What a minibinder needs to hold an SMI1/KNR4 family protein

The target is an SMI1/KNR4 family protein from Streptomyces, and the binder is an 87-residue minibinder.

Target sequence: MDYSDFETLLEQVRSTHPFWFEGFEGWRASEGEIADVEANFRVVLPAAYRRFMTTVGGGGFGFLDIFPLGPRQGSVEDFQSVNGEPWWDANFVAFSPVGTGDLWGFMVENGVCLDQVTFLDHETRDVVSENQEFLEFLVSKALQP

Starting binder sequence: ERRRRRRERRWRERKRERAERSMIRFIERIERIIDDLAERSGRRGEGAQERVETMYRILDKFKRRIKDPGSREELRALFIEAAQLLQ

Here is the predicted structure of the unmutated complex.
Amino acid sequence: MDYSDFETLLEQVRSTHPFWFEGFEGWRASEGEIADVEANFRVVLPAAYRRFMTTVGGGGFGFLDIFPLGPRQGSVEDFQSVNGEPWWDANFVAFSPVGTGDLWGFMVENGVCLDQVTFLDHETRDVVSENQEFLEFLVSKALQP
Amino acid sequence: ERRRRRRERRWRERKRERAERSMIRFIERIERIIDDLAERSGRRGEGAQERVETMYRILDKFKRRIKDPGSREELRALFIEAAQLLQ
Repeated sequence: MDYSDFETLLEQVRSTHPFWFEGFEGWRASEGEIADVEANFRVVLPAAYRRFMTTVGGGGFGFLDIFPLGPRQGSVEDFQSVNGEPWWDANFVAFSPVGTGDLWGFMVENGVCLDQVTFLDHETRDVVSENQEFLEFLVSKALQP
Repeated sequence: ERRRRRRERRWRERKRERAERSMIRFIERIERIIDDLAERSGRRGEGAQERVETMYRILDKFKRRIKDPGSREELRALFIEAAQLLQ
């Protein structure tokens, strides 16, 4: 789906179900913060994810929790702290906690994030594709119960 | 072998810590919704107040079991119900 279709759907869902977004922090990233993260982790983030983070932002987004790109007042974890942990696998960047201690994120090949969202079991390091790109993943996991 | 076991133990421990943080965060989001509902239910009557009290009891059950949480599905159902009643 393209980003404008996502925006239309998001507006419809927020209008219909405003309390699914009760207290949503909307911790937006700046273009500078995006550039710093990409340089620090030596990755190119998916275009849709970058646009989402600059226009909507992280926080309690419907039925998902989306890491802010860096530390924020009130945040416990953020993209930089999670992906910068010791023993981290350089082939994966996480953007959201599953809730089980596992993570949703993007696999990385030759410094470029793949567009499909991937589940990572934190303990076993097993990965499973969600068979959805980022915006479709948000629609399926954040914008419906 | 010994390094592998140590690494696996660290990953398992970190997974539990992240799961606990996620649960605390989810409980806080739900509580905020129930607090809002409680504020409004004083204007809707006794039946709404009783349902709010039941929601707080369910939430308190999970607060007391943060390190050994019940099903996230039960908390998700509570989230959905509270949000619907606010509408």

The structures here are computed models, and every effect reported is a score that a structure prediction model gives the interface, not a laboratory measurement.

Q: The first incumbent is the starting design. Trial 1 makes the edit R10T/R14Q/I33Q, all on the binder's helix 1. What happens when two positive charges and one greasy side chain become polar and neutral?

A: A predicted loss, so the incumbent stays. R14 forms salt bridges with the target's E77 and E85; Q14 keeps only H122, through packing and a hydrogen bond, and adds W87. I33 packs on the target's E22, and Q33 still does, with a new hydrogen bond to the backbone of F19. T10 gives up a marginal contact with W87. Losing charge opposite two acids probably matters, but the three edits are not separated.

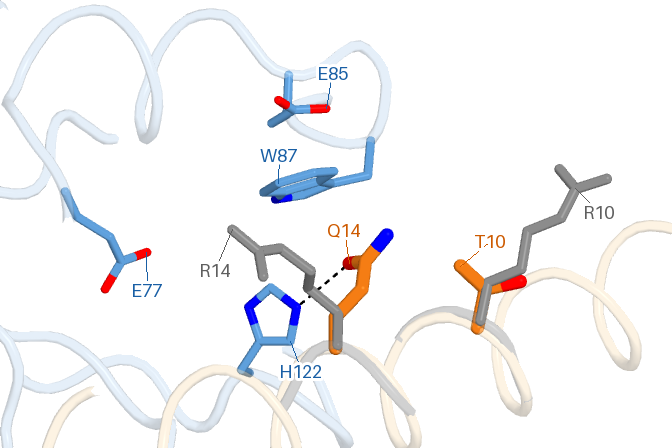
Binder edits R14Q and R10T near target residues E77, E85, W87 and H122, with the old side chains gray, the new ones orange and the target blue. The close-ups each come from a single predicted structure, whose polar contacts are dashed; some don't hold up in repeat predictions, and the text doesn't count them.

Q: Trial 2 returns to the starting design and tries W11L/R21L/S22E on helix 1. Does a smaller greasy residue, a lost positive charge and a new negative one change the outcome?

A: No real change is predicted, and the incumbent stays. L11 still packs on the target's W87 and H122 and also reaches E123. L21 keeps V76 but loses the salt bridge R21 makes with E77. E22 swaps S22's packing on G99 for packing on P97, and sits near the acids D65 and E77, an unfavorable match of charge. Gains and losses may cancel, though the trial cannot show which edit does what.

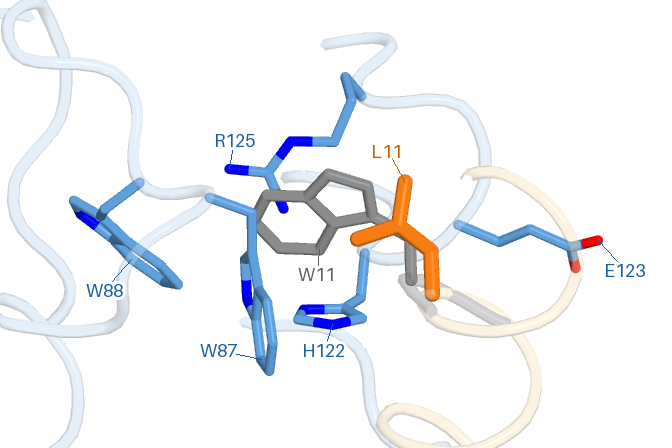
Binder edit W11L beside target residues W87, W88, H122, E123 and R125.

Q: Trial 3 moves to helix 3 with F79A/I80T/L86Y. How does the interface take two trimmed side chains and one aromatic replacement?

A: A large predicted loss; the incumbent stays. In the incumbent, F79 packs on the target's W20 and F63, I80 on F63 and P145, and L86 on F19. The model finds no reliable placement for the edited binder, so its new contacts cannot be read. Shrinking F79 and making I80 more polar plausibly weakens a greasy patch, but the share of each edit is unknown.

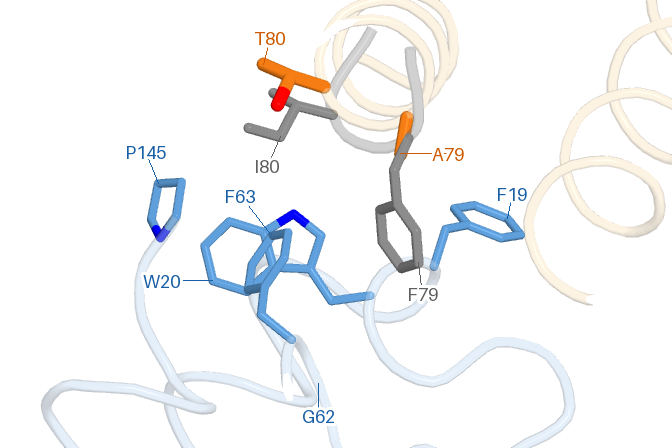
Binder edits F79A and I80T, laid onto the earlier design's pose, near target residues F19, W20, G62, F63 and P145.

Q: Trial 4 is R14Q/R40M/R72M, on helices 1 and 3 with R40 near the end of helix 1. Can the binder spare these three arginines?

A: The prediction is neutral, and the incumbent is kept. Q14 loses the salt bridges to the target's E77 and E85 but holds H122. M40 drops a marginal touch on F19, while M72 packs on G99 just as R72 does. Elsewhere, R18 adds packing on E77, which may partly make up for the charge missing at 14.

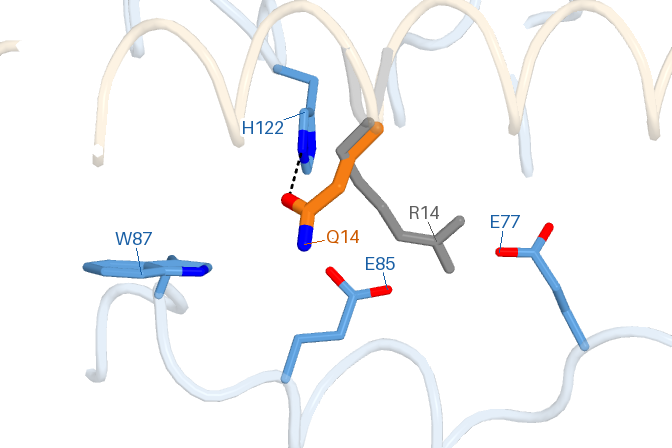
Binder edit R14Q near target residues E77, E85, W87 and H122.

Q: Trial 5 is a single edit, R65K, on helix 2, where the residue has no steady contact with the target. Does swapping one positive residue for another matter there?

A: It is expected to hurt, so the incumbent stays. Neither R65 nor K65 meets the target. Small shifts appear on the binder's far side: R76 stops packing on P145 and Q87 loses its hydrogen bond to the backbone of T16. How an edit at 65 would cause them is not something the contacts explain.

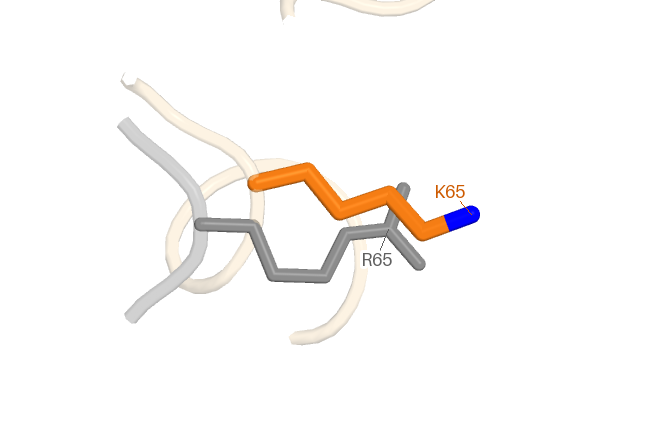
Binder edit R65K, with no target residue close enough to be drawn.

Q: Trial 6 combines K15F/R25H on helix 1 with R72E on helix 3. What follows from replacing a lysine with an aromatic ring, an arginine with histidine, and another arginine with an acid?

A: A large predicted loss, and the incumbent stands. K15 forms salt bridges with the target's D102 and D121 and packs on G101, H122 and E123; R25 pairs with E25 and D65; R72 packs on G99. The edited complex has no dependable pose, so nothing can be said of its replacement contacts. F15 cannot pair with acids, a likely contributor, but the blame is shared.

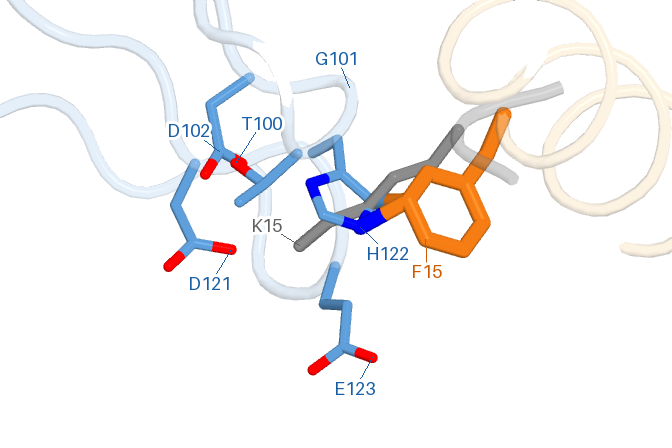
Binder edit K15F near target residues T100, G101, D102, D121, H122 and E123.

Q: Trial 7 is R18V/F79N/L86V, one edit on helix 1 and two on helix 3. Does the interface tolerate losing a charge at one end and greasy bulk at the other?

A: The predicted loss is large; the incumbent stays. R18 bridges to the target's E77 and E85, packs on G101 and L103, and hydrogen-bonds to H122. F79 and L86 cover W20, F63 and F19. Again the model settles on no trustworthy pose. V18 has no charge for the acids and N79 is polar among aromatics, but this trial alone cannot rank those faults.

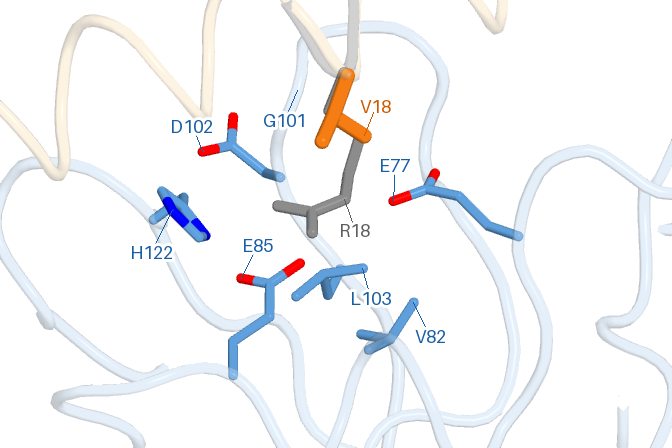
Binder edit R18V, laid onto the earlier design's pose, near target residues E77, V82, E85, G101, D102, L103 and H122.

Q: Trial 8 isolates that helix 1 position with R18L. Is a large greasy side chain enough there?

A: It is not, by this prediction: the loss is large and the incumbent holds. With one edit, the effect belongs to position 18. Leucine can offer packing but no charge to the target's E77 and E85, which probably explains much of the drop. The new pose is too uncertain to list contacts.

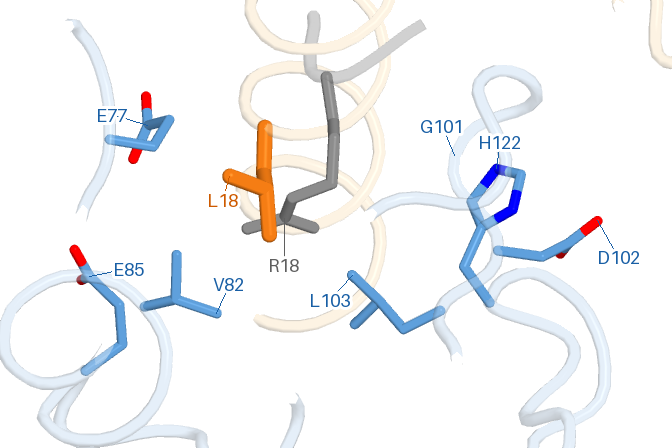
Binder edit R18L near target residues E77, V82, E85, G101, D102, L103 and H122.

Q: Trial 9 is K15N alone, on helix 1. Can a short, neutral, polar residue stand in for lysine?

A: A predicted loss, so the incumbent remains. N15 keeps packing on the target's H122 but loses the salt bridges to D102 and D121 and the packing on G101 and E123. R12 also loses its salt bridge with E123. W11 gains contacts with L120 and the backbone of H122, without rescuing the score. The missing positive charge is the likeliest reason.

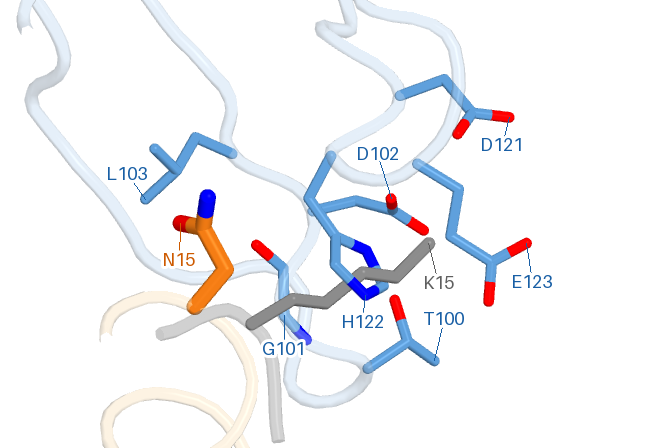
Binder edit K15N near target residues T100, G101, D102, L103, D121, H122 and E123.

Q: Trial 10 is R25Q alone, further along helix 1. Does keeping a polar side chain but removing its charge suffice?

A: It is expected to hurt; the incumbent stays. R25 pairs with the target's E25 and D65, whereas Q25 merely packs on V76. Glutamine cannot form a salt bridge, which fits the loss.

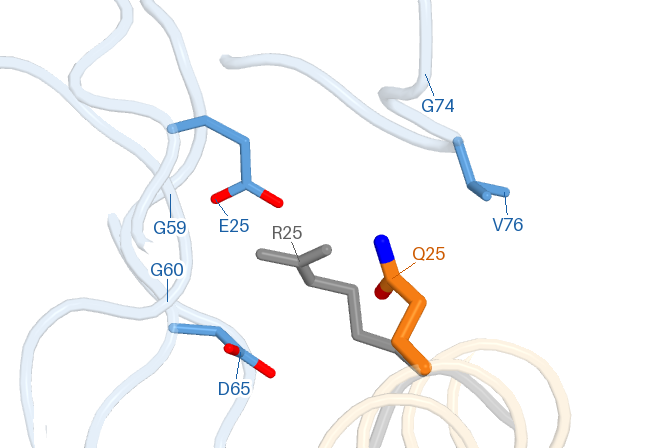
Binder edit R25Q near target residues E25, G59, G60, D65, G74 and V76.

Q: Trial 11 joins W11R on helix 1 with E50D/T54R on helix 2, where neither residue meets the target. What does a positive charge do in place of tryptophan?

A: A predicted gain: all three edits carry forward into a new incumbent. W11 packs on the target's W87 and H122; R11 packs instead on E123 and R125. Attraction to E123 may help, though R125 is a like charge nearby. Since the helix 2 edits come along, the credit cannot be assigned.

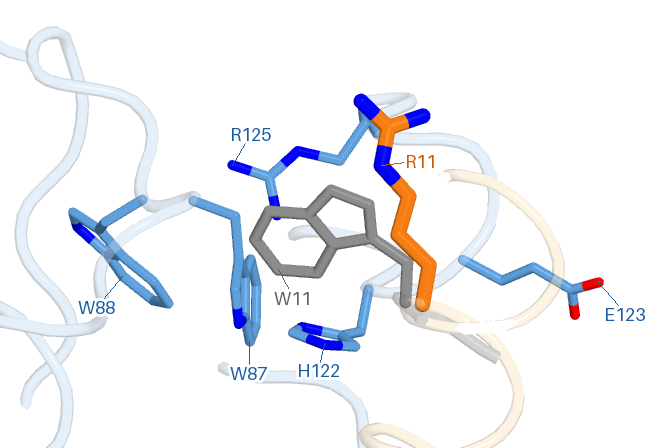
Binder edit W11R near target residues W87, W88, H122, E123 and R125.

Q: Trial 12 edits this new incumbent with R2L/R25H on helix 1 and R57F on helix 2. Does histidine serve at 25, alongside two greasy residues away from the target?

A: A large predicted loss leaves the incumbent in place. H25 keeps a hydrogen bond to the target's D65 but loses R25's salt bridges with E25 and D65. Positions 2 and 57 touch nothing on the target before or after. The weaker charge pairing at 25 may contribute, but three edits are mixed.

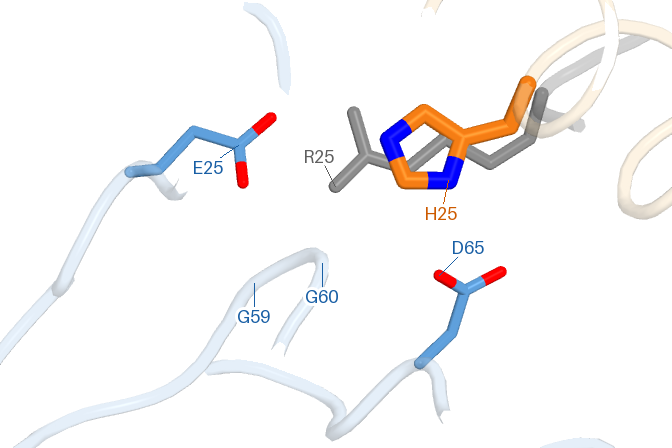
Binder edit R25H near target residues E25, G59, G60 and D65.

Q: Trial 13 is D36A/E53I/Q84T, spread over the three helices. What if an acid close to the target's E22 becomes a small neutral residue?

A: About even, by prediction, and the incumbent stays. D36 sits near E22 with the same charge; A36 packs on E22 and F19. R32 gains a salt bridge with E25, yet F79 loses W20 and A83 loses F19. Relief of repulsion may be offset by that lost packing. I53 has no target contact, and T84 only grazes W20.

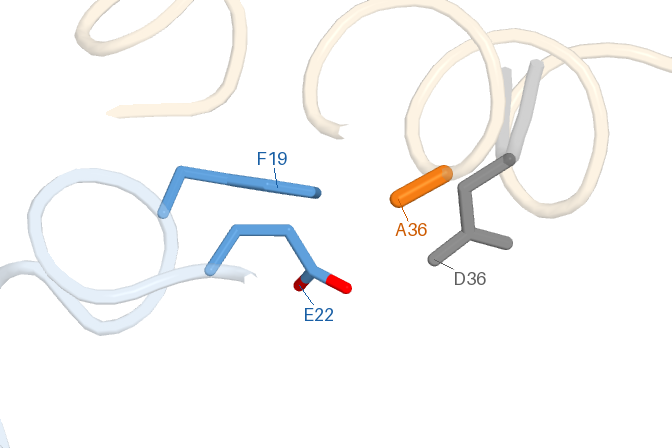
Binder edit D36A near target residues F19 and E22.

Q: Trial 14 is R51P alone, within helix 2 and away from the target. Does proline matter there?

A: Yes, it is expected to hurt, so the incumbent remains. Neither residue touches the target, and R40 and Q87 even gain contacts with F19 and H17. Proline generally disrupts helices, so strain within the binder is a plausible cause.

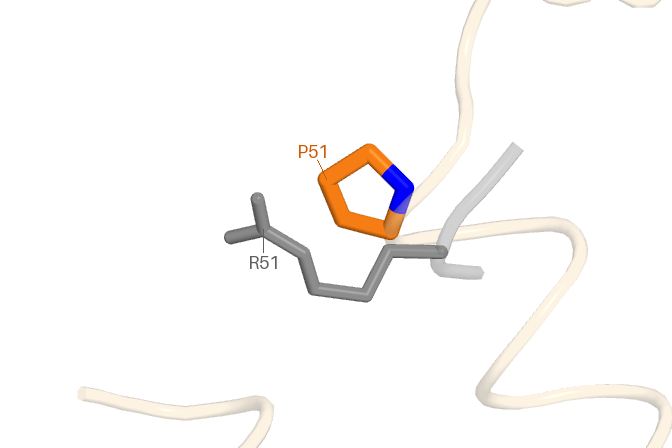
Binder edit R51P, with the old binder laid onto the new pose and no target residue close enough to be drawn.

Q: Trial 15 is R57F alone, also on helix 2 and clear of the target. Is a greasy aromatic acceptable?

A: The prediction is a large loss, and the incumbent stays. R40 and Q87 gain the same contacts as in trial 14, so the interface contacts do not explain the result.

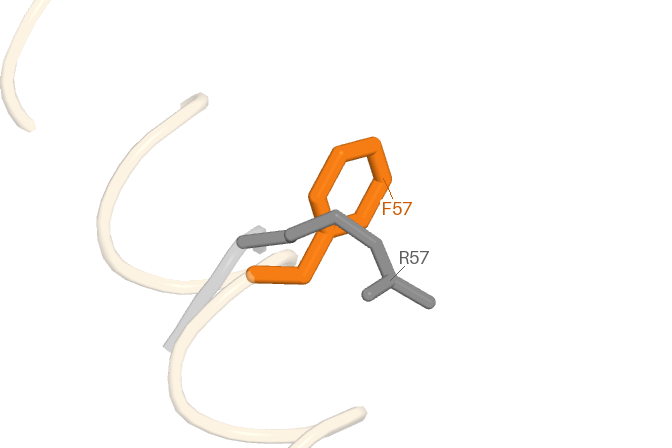
Binder edit R57F, with no target residue close enough to be drawn.

Q: Trial 16 is I33L, a change of shape but not of greasy character on helix 1. Does it register?

A: It does, as a predicted gain, and L33 joins the incumbent. I33 packs on the target's E22; L33 packs on both E22 and F19. The added greasy contact with F19 probably helps.

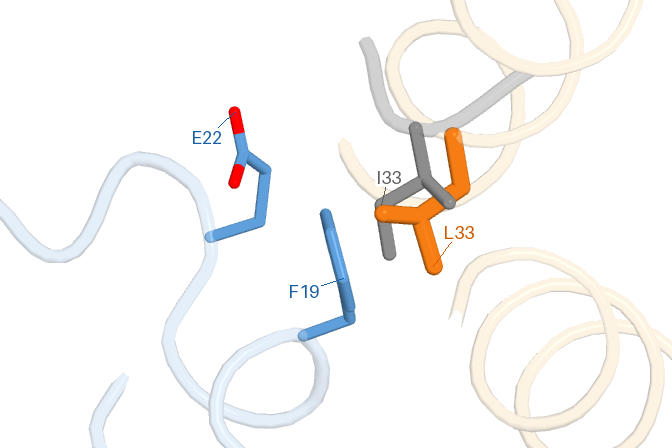
Binder edit I33L near target residues F19 and E22.

Q: Trial 17 is L33I/R72V/Q87D, which reverses the previous edit and changes helix 3 and the final loop residue. How does the combination fare?

A: A large predicted loss; the incumbent stays. I33 gives up F19. V72 packs on G99 and T100. D87 trades Q87's hydrogen bond to the backbone of T16 and packing on P18 and F19 for contacts with H17 and W20. Lost packing on F19 may contribute, but the edits are not separated.

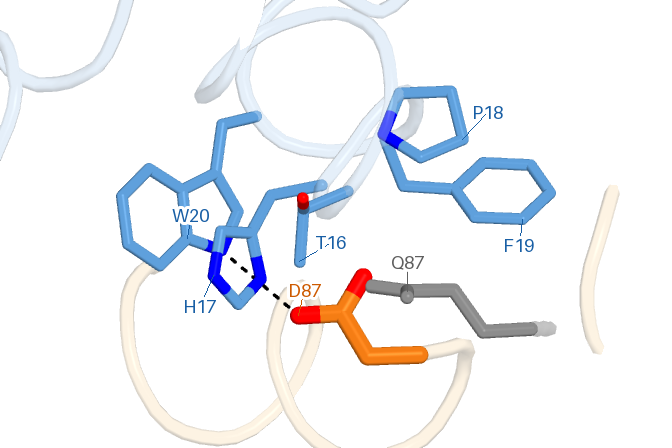
Binder edit Q87D near target residues T16, H17, P18, F19 and W20.

The overall best is therefore the incumbent from trial 16, carrying W11R/E50D/T54R and I33L, a large predicted gain over the start.

Final binder sequence: ERRRRRRERRRRERKRERAERSMIRFIERIERLIDDLAERSGRRGEGAQDRVERMYRILDKFKRRIKDPGSREELRALFIEAAQLLQ

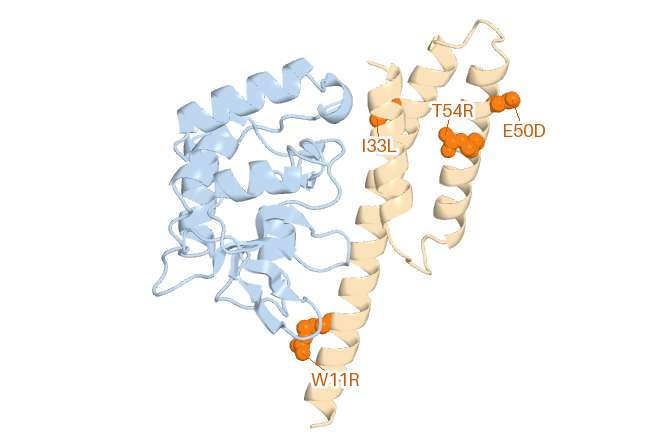
The whole final complex, with the target pale blue, the binder pale orange and the side chains that differ from the start as orange spheres.

Q: What, then, does this target want from a binder?

A: The predictions favor a helix 1 rich in positive charge, facing the target's acids. R18 should stay arginine, opposite E77 and E85; K15 should keep its charge near D102 and D121; R25 should keep its own near E25 and D65. Position 14 is more forgiving, since R14Q is neutral in one combination. Arginine at 11 is favored only as part of a group.

At 33, leucine is favored over isoleucine for its reach to F19. On helix 3, greasy F79, I80 and L86 cover F19, W20, F63 and P145; disturbing them in groups goes badly, though no trial tests one alone. Avoid trading the key charges for neutral residues, and treat helix 2 with care: R51P, R57F and R65K each lose without touching the target.